# A nanobody against a putative antibiotic synthesis protein from Sodalis praecaptivus

The surface covered by the nanobody comprised a helical face bearing charged and aliphatic side chains, a neighbouring hydrophobic patch, and an aromatic loop near the C-terminus. It belonged to a putative antibiotic synthesis protein from Sodalis praecaptivus, of which the sequence below may be one domain.

Target: MTADYIRKLIYKIACDTTGEAVEMINASGRLTIPARDAIEFMVRLEALLDCSLGWTRYQPLTISVDELTDIVHRAYHARASAGKAFFSYHP

Starting nanobody: EVQLVESGGGLVRAGGSLRLSCAASLRYSSFSIKDMGWFRQDPGKEREFVAAIRWSDGSTSYPDSVKGRFTISKDNARNAVYLQMNNLKPEDTAVYYCAVEVSVEGFNPGLVYWGQGTQVTVSS

The two are predicted to dock like this:
């Protein structure tokens, strides 16, 4: 799954959940998703990508599309290792 | 998103020392370093954990194979870690990879990024 495909999914889900036109998001390069929609947006995104992003707070999502794409792309490709400690810190 | 720049590898005789450096560039202000460290890989083998440092409190971790010989340290201002490798042995020969685990504000998964690797060769 490529970053470009993930970006397209982000746009589509954001438009579906907020009703905003994709052209407005494209012009700014930023998502501003009110708190009432942000949980639904994240749940849909997680379900389509079968990955966990851990967004559970009732708060608006204000983030650039580039940043969210990078987060999701990295999380998607790490999903087989989800929940495992990466560095061995504890005795 | 996150770029790692490694340096300090090379050729050294057994018993010698090398110091590796790795600096992280974080593209986004919502990203912060959680842990940073080093792995190494012999050709045809799995990557092996070498050293780690926690950004929040500076605590360190090492496997028995390098304890007492290797020391990891950090520079908060430069987003950098260093690996001082002393009393090097031929079995320490490997490609050494810097790695960083970042926390992202508002999200729960840690994100891991890797450097390109630097060759360390210890001759008899």
């Amino acid at each position: 799954m490529t970053a470009d495909y993930i970006r397209k999914l982000i746009y589509k889900i954001a438009c579906d959940t907020t009703g905003e036109a994709v052209e407005m998001i494209n012009a700014s390069g930023r998502l501003t998703i009110p708190a009432r929609d942000a949980i639904e947006f994240m749940v849909r995104l997680e379900a389509l990508l079968d990955c966990s992003l851990g967004w559970t707070r009732y708060q608006p999502l204000t983030i650039s599309v580039d940043e969210l794409t990078d987060i999701v792309h990295r999380a998607y490709h790490a999903r087989a290792s989800a929940g495992k400690a990466f560095f061995s810190y504890h005795p | 998103e996150v770029q790692l720049v490694e340096s300090g590898g090379g050729l050294v005789r057994a018993g010698g020392s090398l110091r590796l450096s790795c600096a992280a560039s974080l593209r986004y202000s919502s990203f912060s370093i959680k842990d940073m460290g080093w792995f190494r890989q012999d050709p045809g083998k799995e990557r092996e954990f070498v050293a780690a440092i926690r950004w929040s409190d500076g605590s360190t971790s090492y496997p028995d194979s390098v304890k007492g010989r290797f020391t990891i340290s950090k520079d908060n201002a430069r987003n950098a870690v260093y690996l001082q490798m002393n009393n090097l042995k031929p079995e320490d020969t490997a490609v050494y990879y810097c790695a960083v685990e970042v926390s992202v504000e508002g999200f729960n998964p840690g994100l891991v990024y890797w450097g390109q690797g630097t060759q360390v060769t210890v001759s008899s």

All structures were generated by modelling, and all effects on binding were predicted from them rather than measured. Numbering runs sequentially along each chain and follows no antibody scheme.

Initially, the binder's CDR1 met the target's Glu67, Asp70 and Ile71. CDR3 continued along this helix and placed Phe107 among nonpolar target side chains, while residues from the framework and all three CDRs surrounded the target's Phe86, Phe87 and Tyr89. Each mutant was compared with the parent sequence, meaning the best design up to that point.

## CDR3 and the adjoining loops

Where N108Q and L111F were made in CDR3, predicted affinity fell steeply. The binder's Asn108 had formed a main-chain hydrogen bond with the target's Leu53, and its Leu111 had rested against the target's Ile71, Arg74 and Ala75. Both replacements added bulk, but no reliable pose emerged to show whether that mattered.

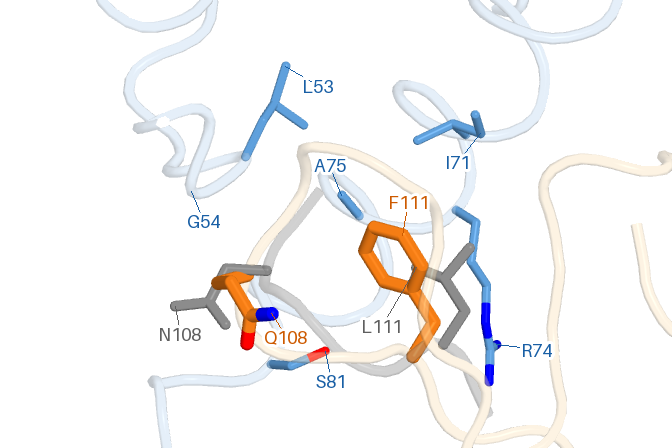
N108Q and L111F near the target's Leu53, Gly54, Ile71 and Arg74, with old side chains gray, new ones orange and target residues blue. Each close-up shows one of several predicted models, with close polar atoms joined by dashes; the text goes by what most predictions agree on, which may be fewer bonds.

A52L and W55S in CDR2, with N108L in CDR3, rendered the binder less sticky toward the target in the prediction. Its Ala52 had lain against the target's Phe87 and Tyr89, whereas its Trp55 had lacked a lasting contact. Leucine may have crowded those rings, although the mutant's placement was too uncertain to tell.

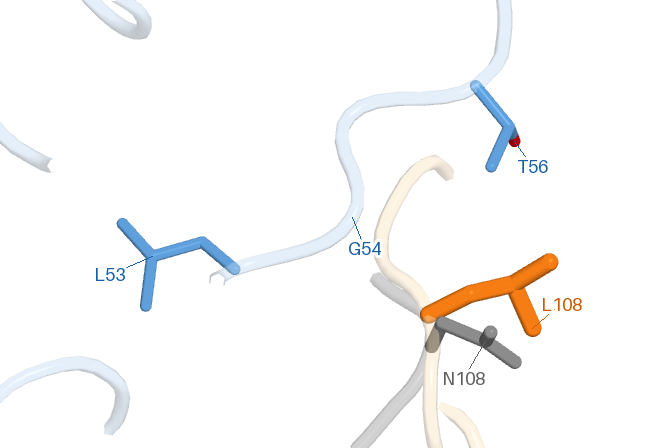
N108L beside the target's Leu53, Gly54 and Thr56.

With F31L in CDR1 and V112D in CDR3, the binder was predicted to bind far worse. Its Phe31 had covered the target's Ile71, and its Val112 had touched the target's Phe86. One nonpolar side chain shrank and the other became charged, but without a dependable model neither could be blamed.

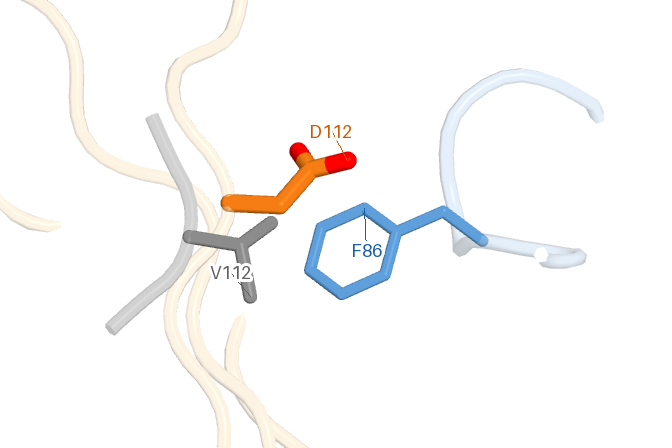
V112D beside the target's Phe86.

When the binder underwent A52H and L111Y, its complex was expected to form much less readily. Rings with polar groups replaced aliphatic side chains facing the target's aromatic loop and helix, respectively. Such groups are costly to bury without hydrogen-bond partners, a possibility that the unresolved pose left untested.

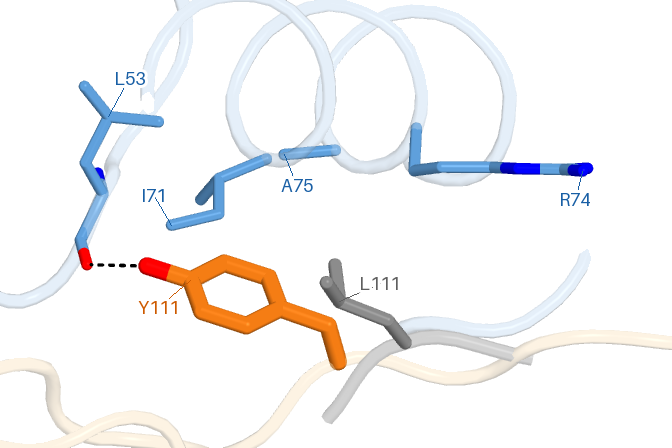
L111Y among the target's Leu53, Ile71, Arg74 and Ala75.

## The turn around the binder's Phe107

A52S and G106S left a much weaker predicted binder, with no trustworthy pose. Gly106, in CDR3, had only grazed the target's Gly54, Trp55 and Arg57, so its value may have lain in backbone conformations that other residues adopt poorly. Since even the small serine fared badly at binder position 52, bulk alone could not explain the mutants there.

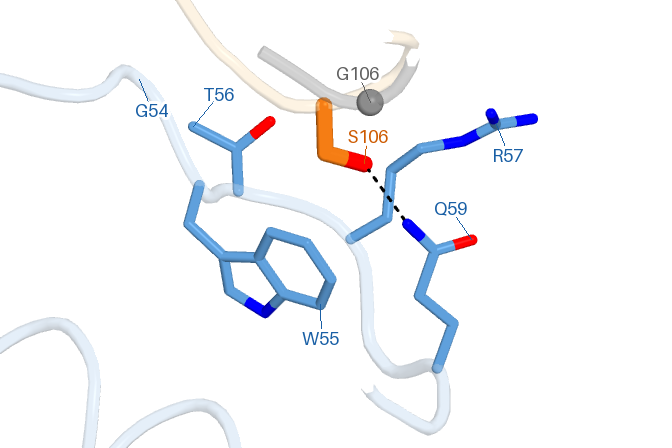
G106S near the target's Gly54, Trp55 and Arg57.

When F31L, G106L and P109G were applied, computed binding went down sharply. The binder gave up the ring that had met the target's Ile71 and the CDR3 proline that had met its Leu53. Removing a flexible glycine at one position and adding one at another may have reshaped the turn, but no convincing complex was obtained.

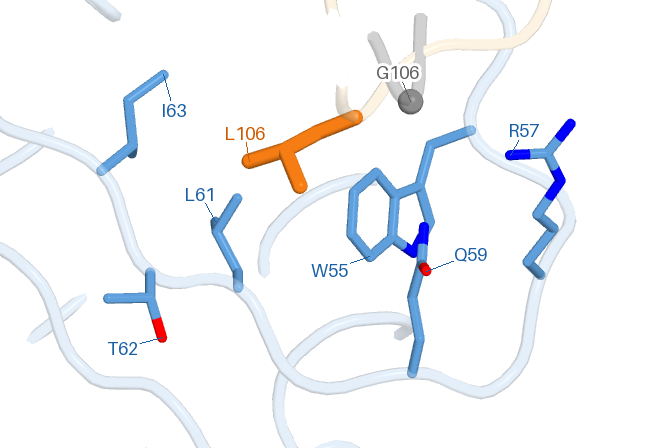
G106L near the target's Trp55, Arg57, Gln59 and Leu61.

Where G106T and N108L were made, predicted affinity again dropped far, and the binder could not be placed with confidence. These replacements flanked its Phe107, which had touched the target's Met42, Leu53, Trp55, Ile63, Leu68 and Ile71. A β-branched threonine might have hindered that ring's positioning, though the binder's Gly106 was never replaced alone.

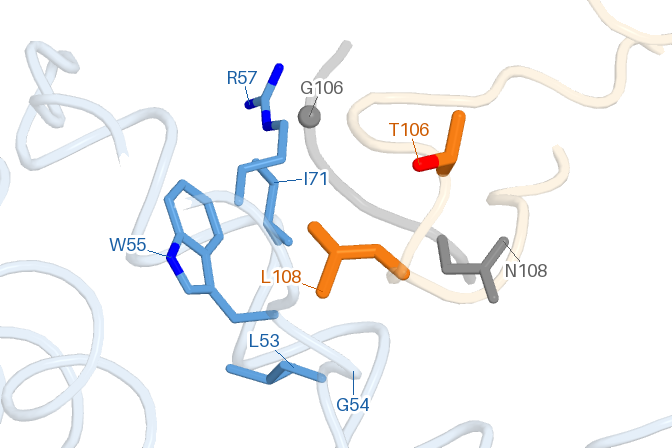
G106T and N108L near the target's Leu53, Gly54, Trp55 and Arg57.

## The target's helix and flanking loops

D35E in CDR1 and Y113N in CDR3 rendered the binder far less sticky by prediction. Its Asp35 had hydrogen-bonded to the target's Tyr89 and touched Phe87, while its Tyr113 had lain against the target's Arg74. Glutamate kept the charge but lengthened its reach, and asparagine removed a ring suited to arginine. The new contacts could not be established.

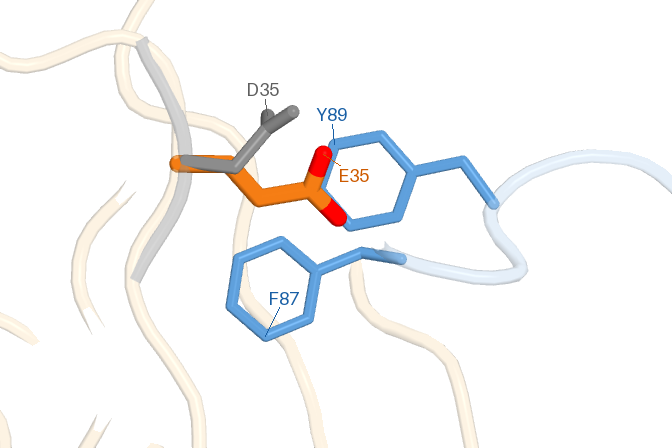
D35E near the target's Phe87 and Tyr89, with the mutant laid onto the earlier design's pose.

With S30R in CDR1 and L111F, the binder was predicted to bind better. Its Ser30 had hydrogen-bonded to the target's Glu67; the longer arginine lay along Glu67 and Ile63 and bonded to the backbone of Thr62, bringing positive charge to an acidic region. The binder's Phe111 kept the leucine's partners, showing that a ring could fit there. This mutant became the parent sequence.

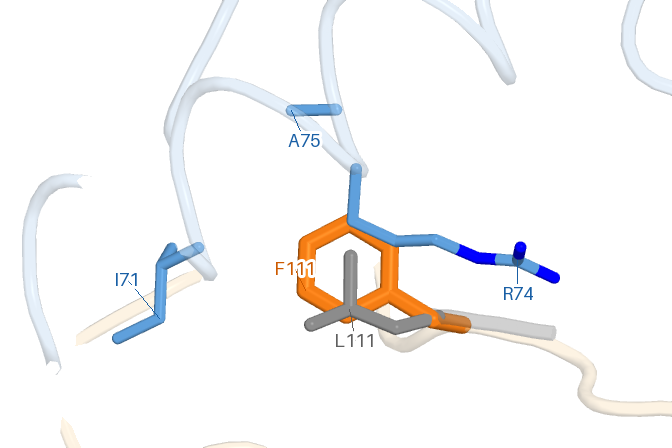
L111F against the target's Ile71, Arg74 and Ala75.

When the binder underwent I53S in CDR2 and N108Q, its complex was expected to form more readily. Its Ile53 had made no consistent contact, and serine merely brushed the target's Tyr89. The binder's Gln108 retained the main-chain hydrogen bonds to the target's Leu53 and Gly54 that asparagine made in the parent sequence. These contacts scarcely explained the gain, but both replacements were carried forward.

N108Q and L111F, unfavourable as a pair in the starting design, were now both present, suggesting that their effects depended on the surrounding sequence.

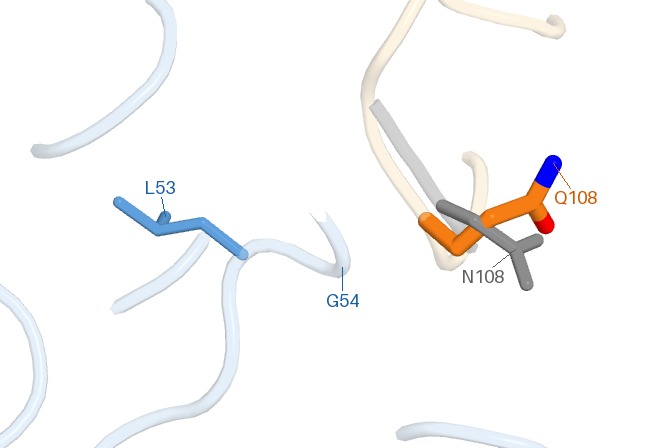
N108Q beside the target's Leu53 and Gly54.

R30A and the CDR2 replacement S61M left a much weaker predicted binder. Alanine could not match the arginine's reach to the target's Thr62. The binder's Ser61 had touched the target's Tyr89 and hydrogen-bonded to the backbone of Ser88, and methionine lacked its hydroxyl. Either change might have contributed, as no reliable pose was found.

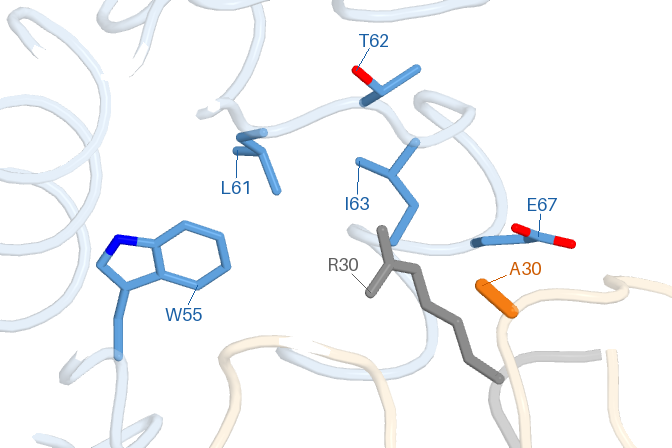
R30A near the target's Thr62, Ile63 and Glu67.

When Y28W and F31M were applied to CDR1, computed binding went down greatly. The binder's Trp28 preserved the tyrosine's hydrogen bond to the target's Asp70, although its packing moved from Glu67 and Asp70 to Asp66 and Glu67. Met31 made no lasting contact where phenylalanine had covered the target's Ile71, so lost nonpolar packing plausibly contributed.

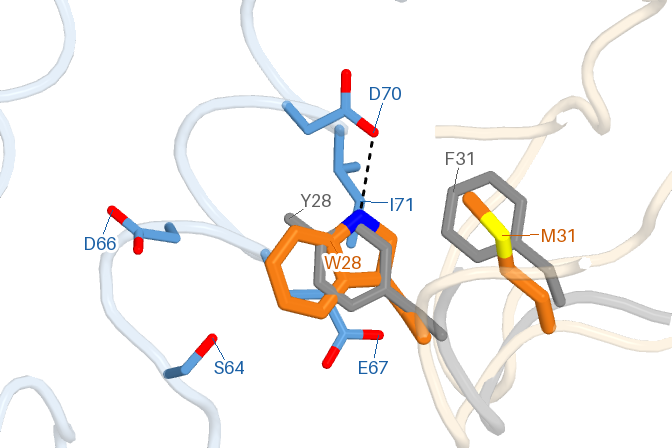
Y28W and F31M near the target's Asp66, Glu67, Asp70 and Ile71.

## CDR3 and the target's aromatic loop

Where Q108G, P109L and G110E were made in CDR3, predicted affinity climbed. The binder's Gly108 gave up the main-chain bonds to the target's Leu53 and Gly54, and its Phe111 lost the target's Ile71. Leu109, however, packed against the target's Leu53 and Ala75, whereas proline in the parent sequence had met Ala82. Glu110, like the glycine before it, had no steady partner. A more pliable turn may have let leucine settle into nonpolar surface, although no replacement was isolated. All three entered the parent sequence.

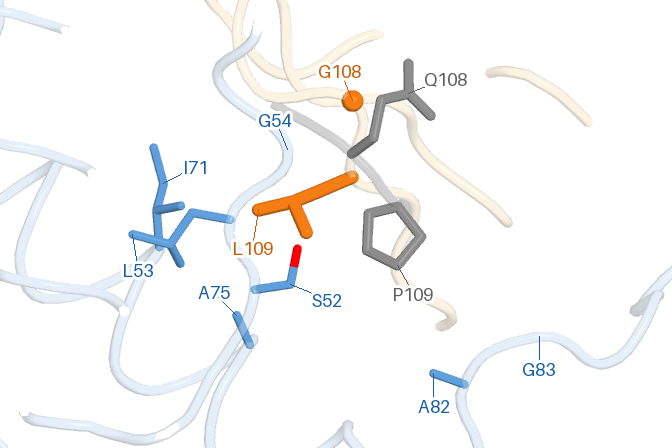
Q108G and P109L near the target's Leu53, Gly54, Ala75 and Ala82.

R30S, F111L and V112D rendered the binder less sticky in the prediction. Ser30 exchanged the arginine's wider contacts for a hydrogen bond to the target's Glu67. The binder's Leu111 and Asp112 kept their predecessors' partners, including the backbone bond from position 112 to the target's Arg74, so aspartate could be accommodated. Elsewhere, the binder's Glu1 gained contact with the target's Asp70, but its Phe39 lost Phe86 and its Leu109 lost Ala75, suggesting looser packing overall.

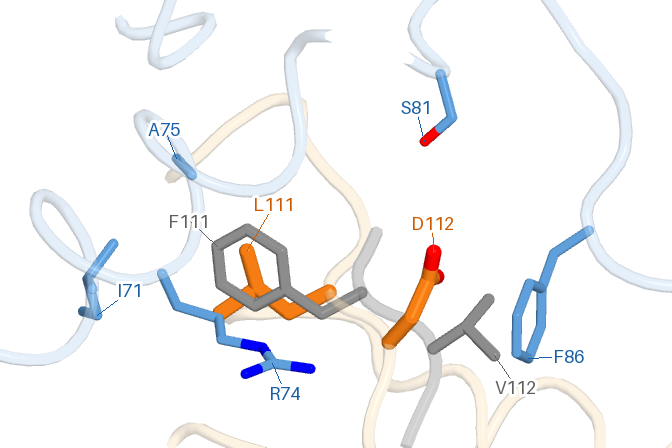
F111L and V112D near the target's Arg74, Ala75 and Phe86.

With D35N in CDR1 and A99V and E101K in CDR3, the binder was predicted to bind worse. The original residues had engaged the target's Phe86, Phe87 and Tyr89; now Asn35 and Val99 had no stable contacts, and Lys101 only skimmed the target's Ser88. The binder's Phe49 and Ala52 also lost the target's Phe87, and its Ser53 lost a backbone bond to Tyr89. Altered charge and bulk apparently unseated the aromatic loop.

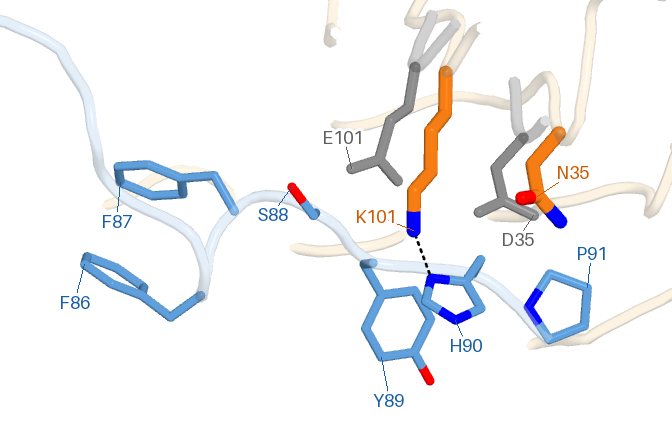
D35N and E101K near the target's Phe87, Ser88 and Tyr89.

## The hydrophobic patch and the acidic face

When the binder underwent F31W, F107T and Y113L, its complex was expected to form far less readily. Trp31 kept the target's Ile71 and added a hydrogen bond to Glu67, and Leu113 still met the target's Arg74. Thr107, by contrast, abandoned the phenylalanine's hydrophobic cluster for the target's Gln59 and Leu61. The pose shifted, bringing the binder's Leu109 onto the target's Met42 and Trp55 and parting its Asp35 from Tyr89. Loss of the Phe107 ring was the likeliest cause, though it was not tested alone.

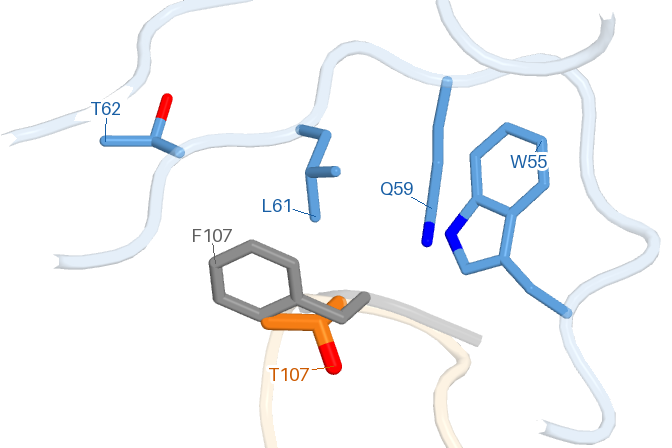
F107T near the target's Trp55, Gln59 and Leu61, with the old binder laid onto the new pose.

R27H and Y28S in CDR1 left a weaker predicted binder. His27 lost the arginine's salt bridge to the target's Asp70, as might be expected of a shorter, mostly neutral residue. Ser28 hydrogen-bonded to the target's Glu67 but lacked the tyrosine's packing and its bond to Asp70. The binder's Phe31 and Phe107 also lost the target's Ile71 and Ile63, respectively, and new CDR3 contacts with Gln59 and Ile71 apparently did not compensate.

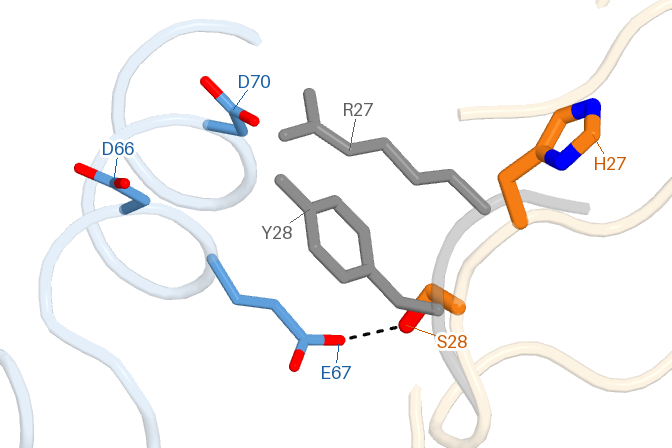
R27H and Y28S near the target's Asp66, Glu67 and Asp70.

## The interface as a whole

The best design carried S30R, I53S, N108G, P109L, G110E and L111F. It was predicted to bind far better than the starting nanobody, with a confidently modelled interface.

Final sequence: EVQLVESGGGLVRAGGSLRLSCAASLRYSRFSIKDMGWFRQDPGKEREFVAASRWSDGSTSYPDSVKGRFTISKDNARNAVYLQMNNLKPEDTAVYYCAVEVSVEGFGLEFVYWGQGTQVTVSS

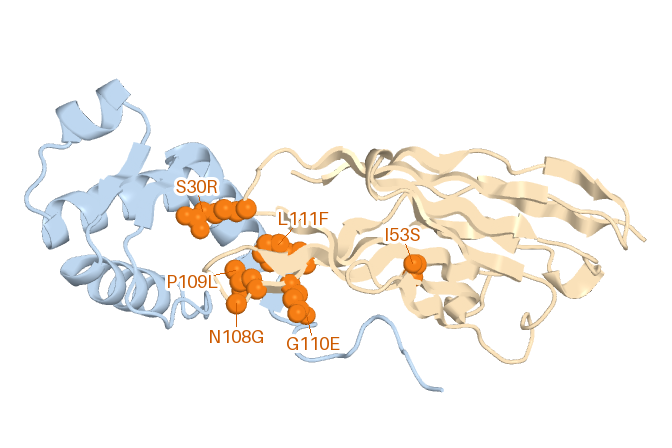
The final complex, with the target pale blue, the binder pale orange and side chains that differ from the start as orange spheres.

Because replacements always came in groups, preferences at single positions remained inferences. The predictions favoured a large aromatic residue at binder position 107, filling the patch around the target's Met42, Leu53, Trp55, Ile63, Leu68 and Ile71. Glycines flanked it in the best design, and Leu109 and Phe111 extended the nonpolar cover along the target's helix.

Toward the target's Glu67 and Asp70, the predictions favoured arginines at binder positions 27 and 30 and tyrosine at 28, with Phe31 covering the target's Ile71. Toward the aromatic loop, they favoured retaining the binder's Asp35 and Glu101 and its small Ala52, Ser61 and Ala99, which left room for the target's rings. They disfavoured mutants that shrank the binder's contacting aromatics, shortened its CDR1 arginines, gave position 106 a side chain, or added bulk and altered charge around the target's Phe86, Phe87 and Tyr89.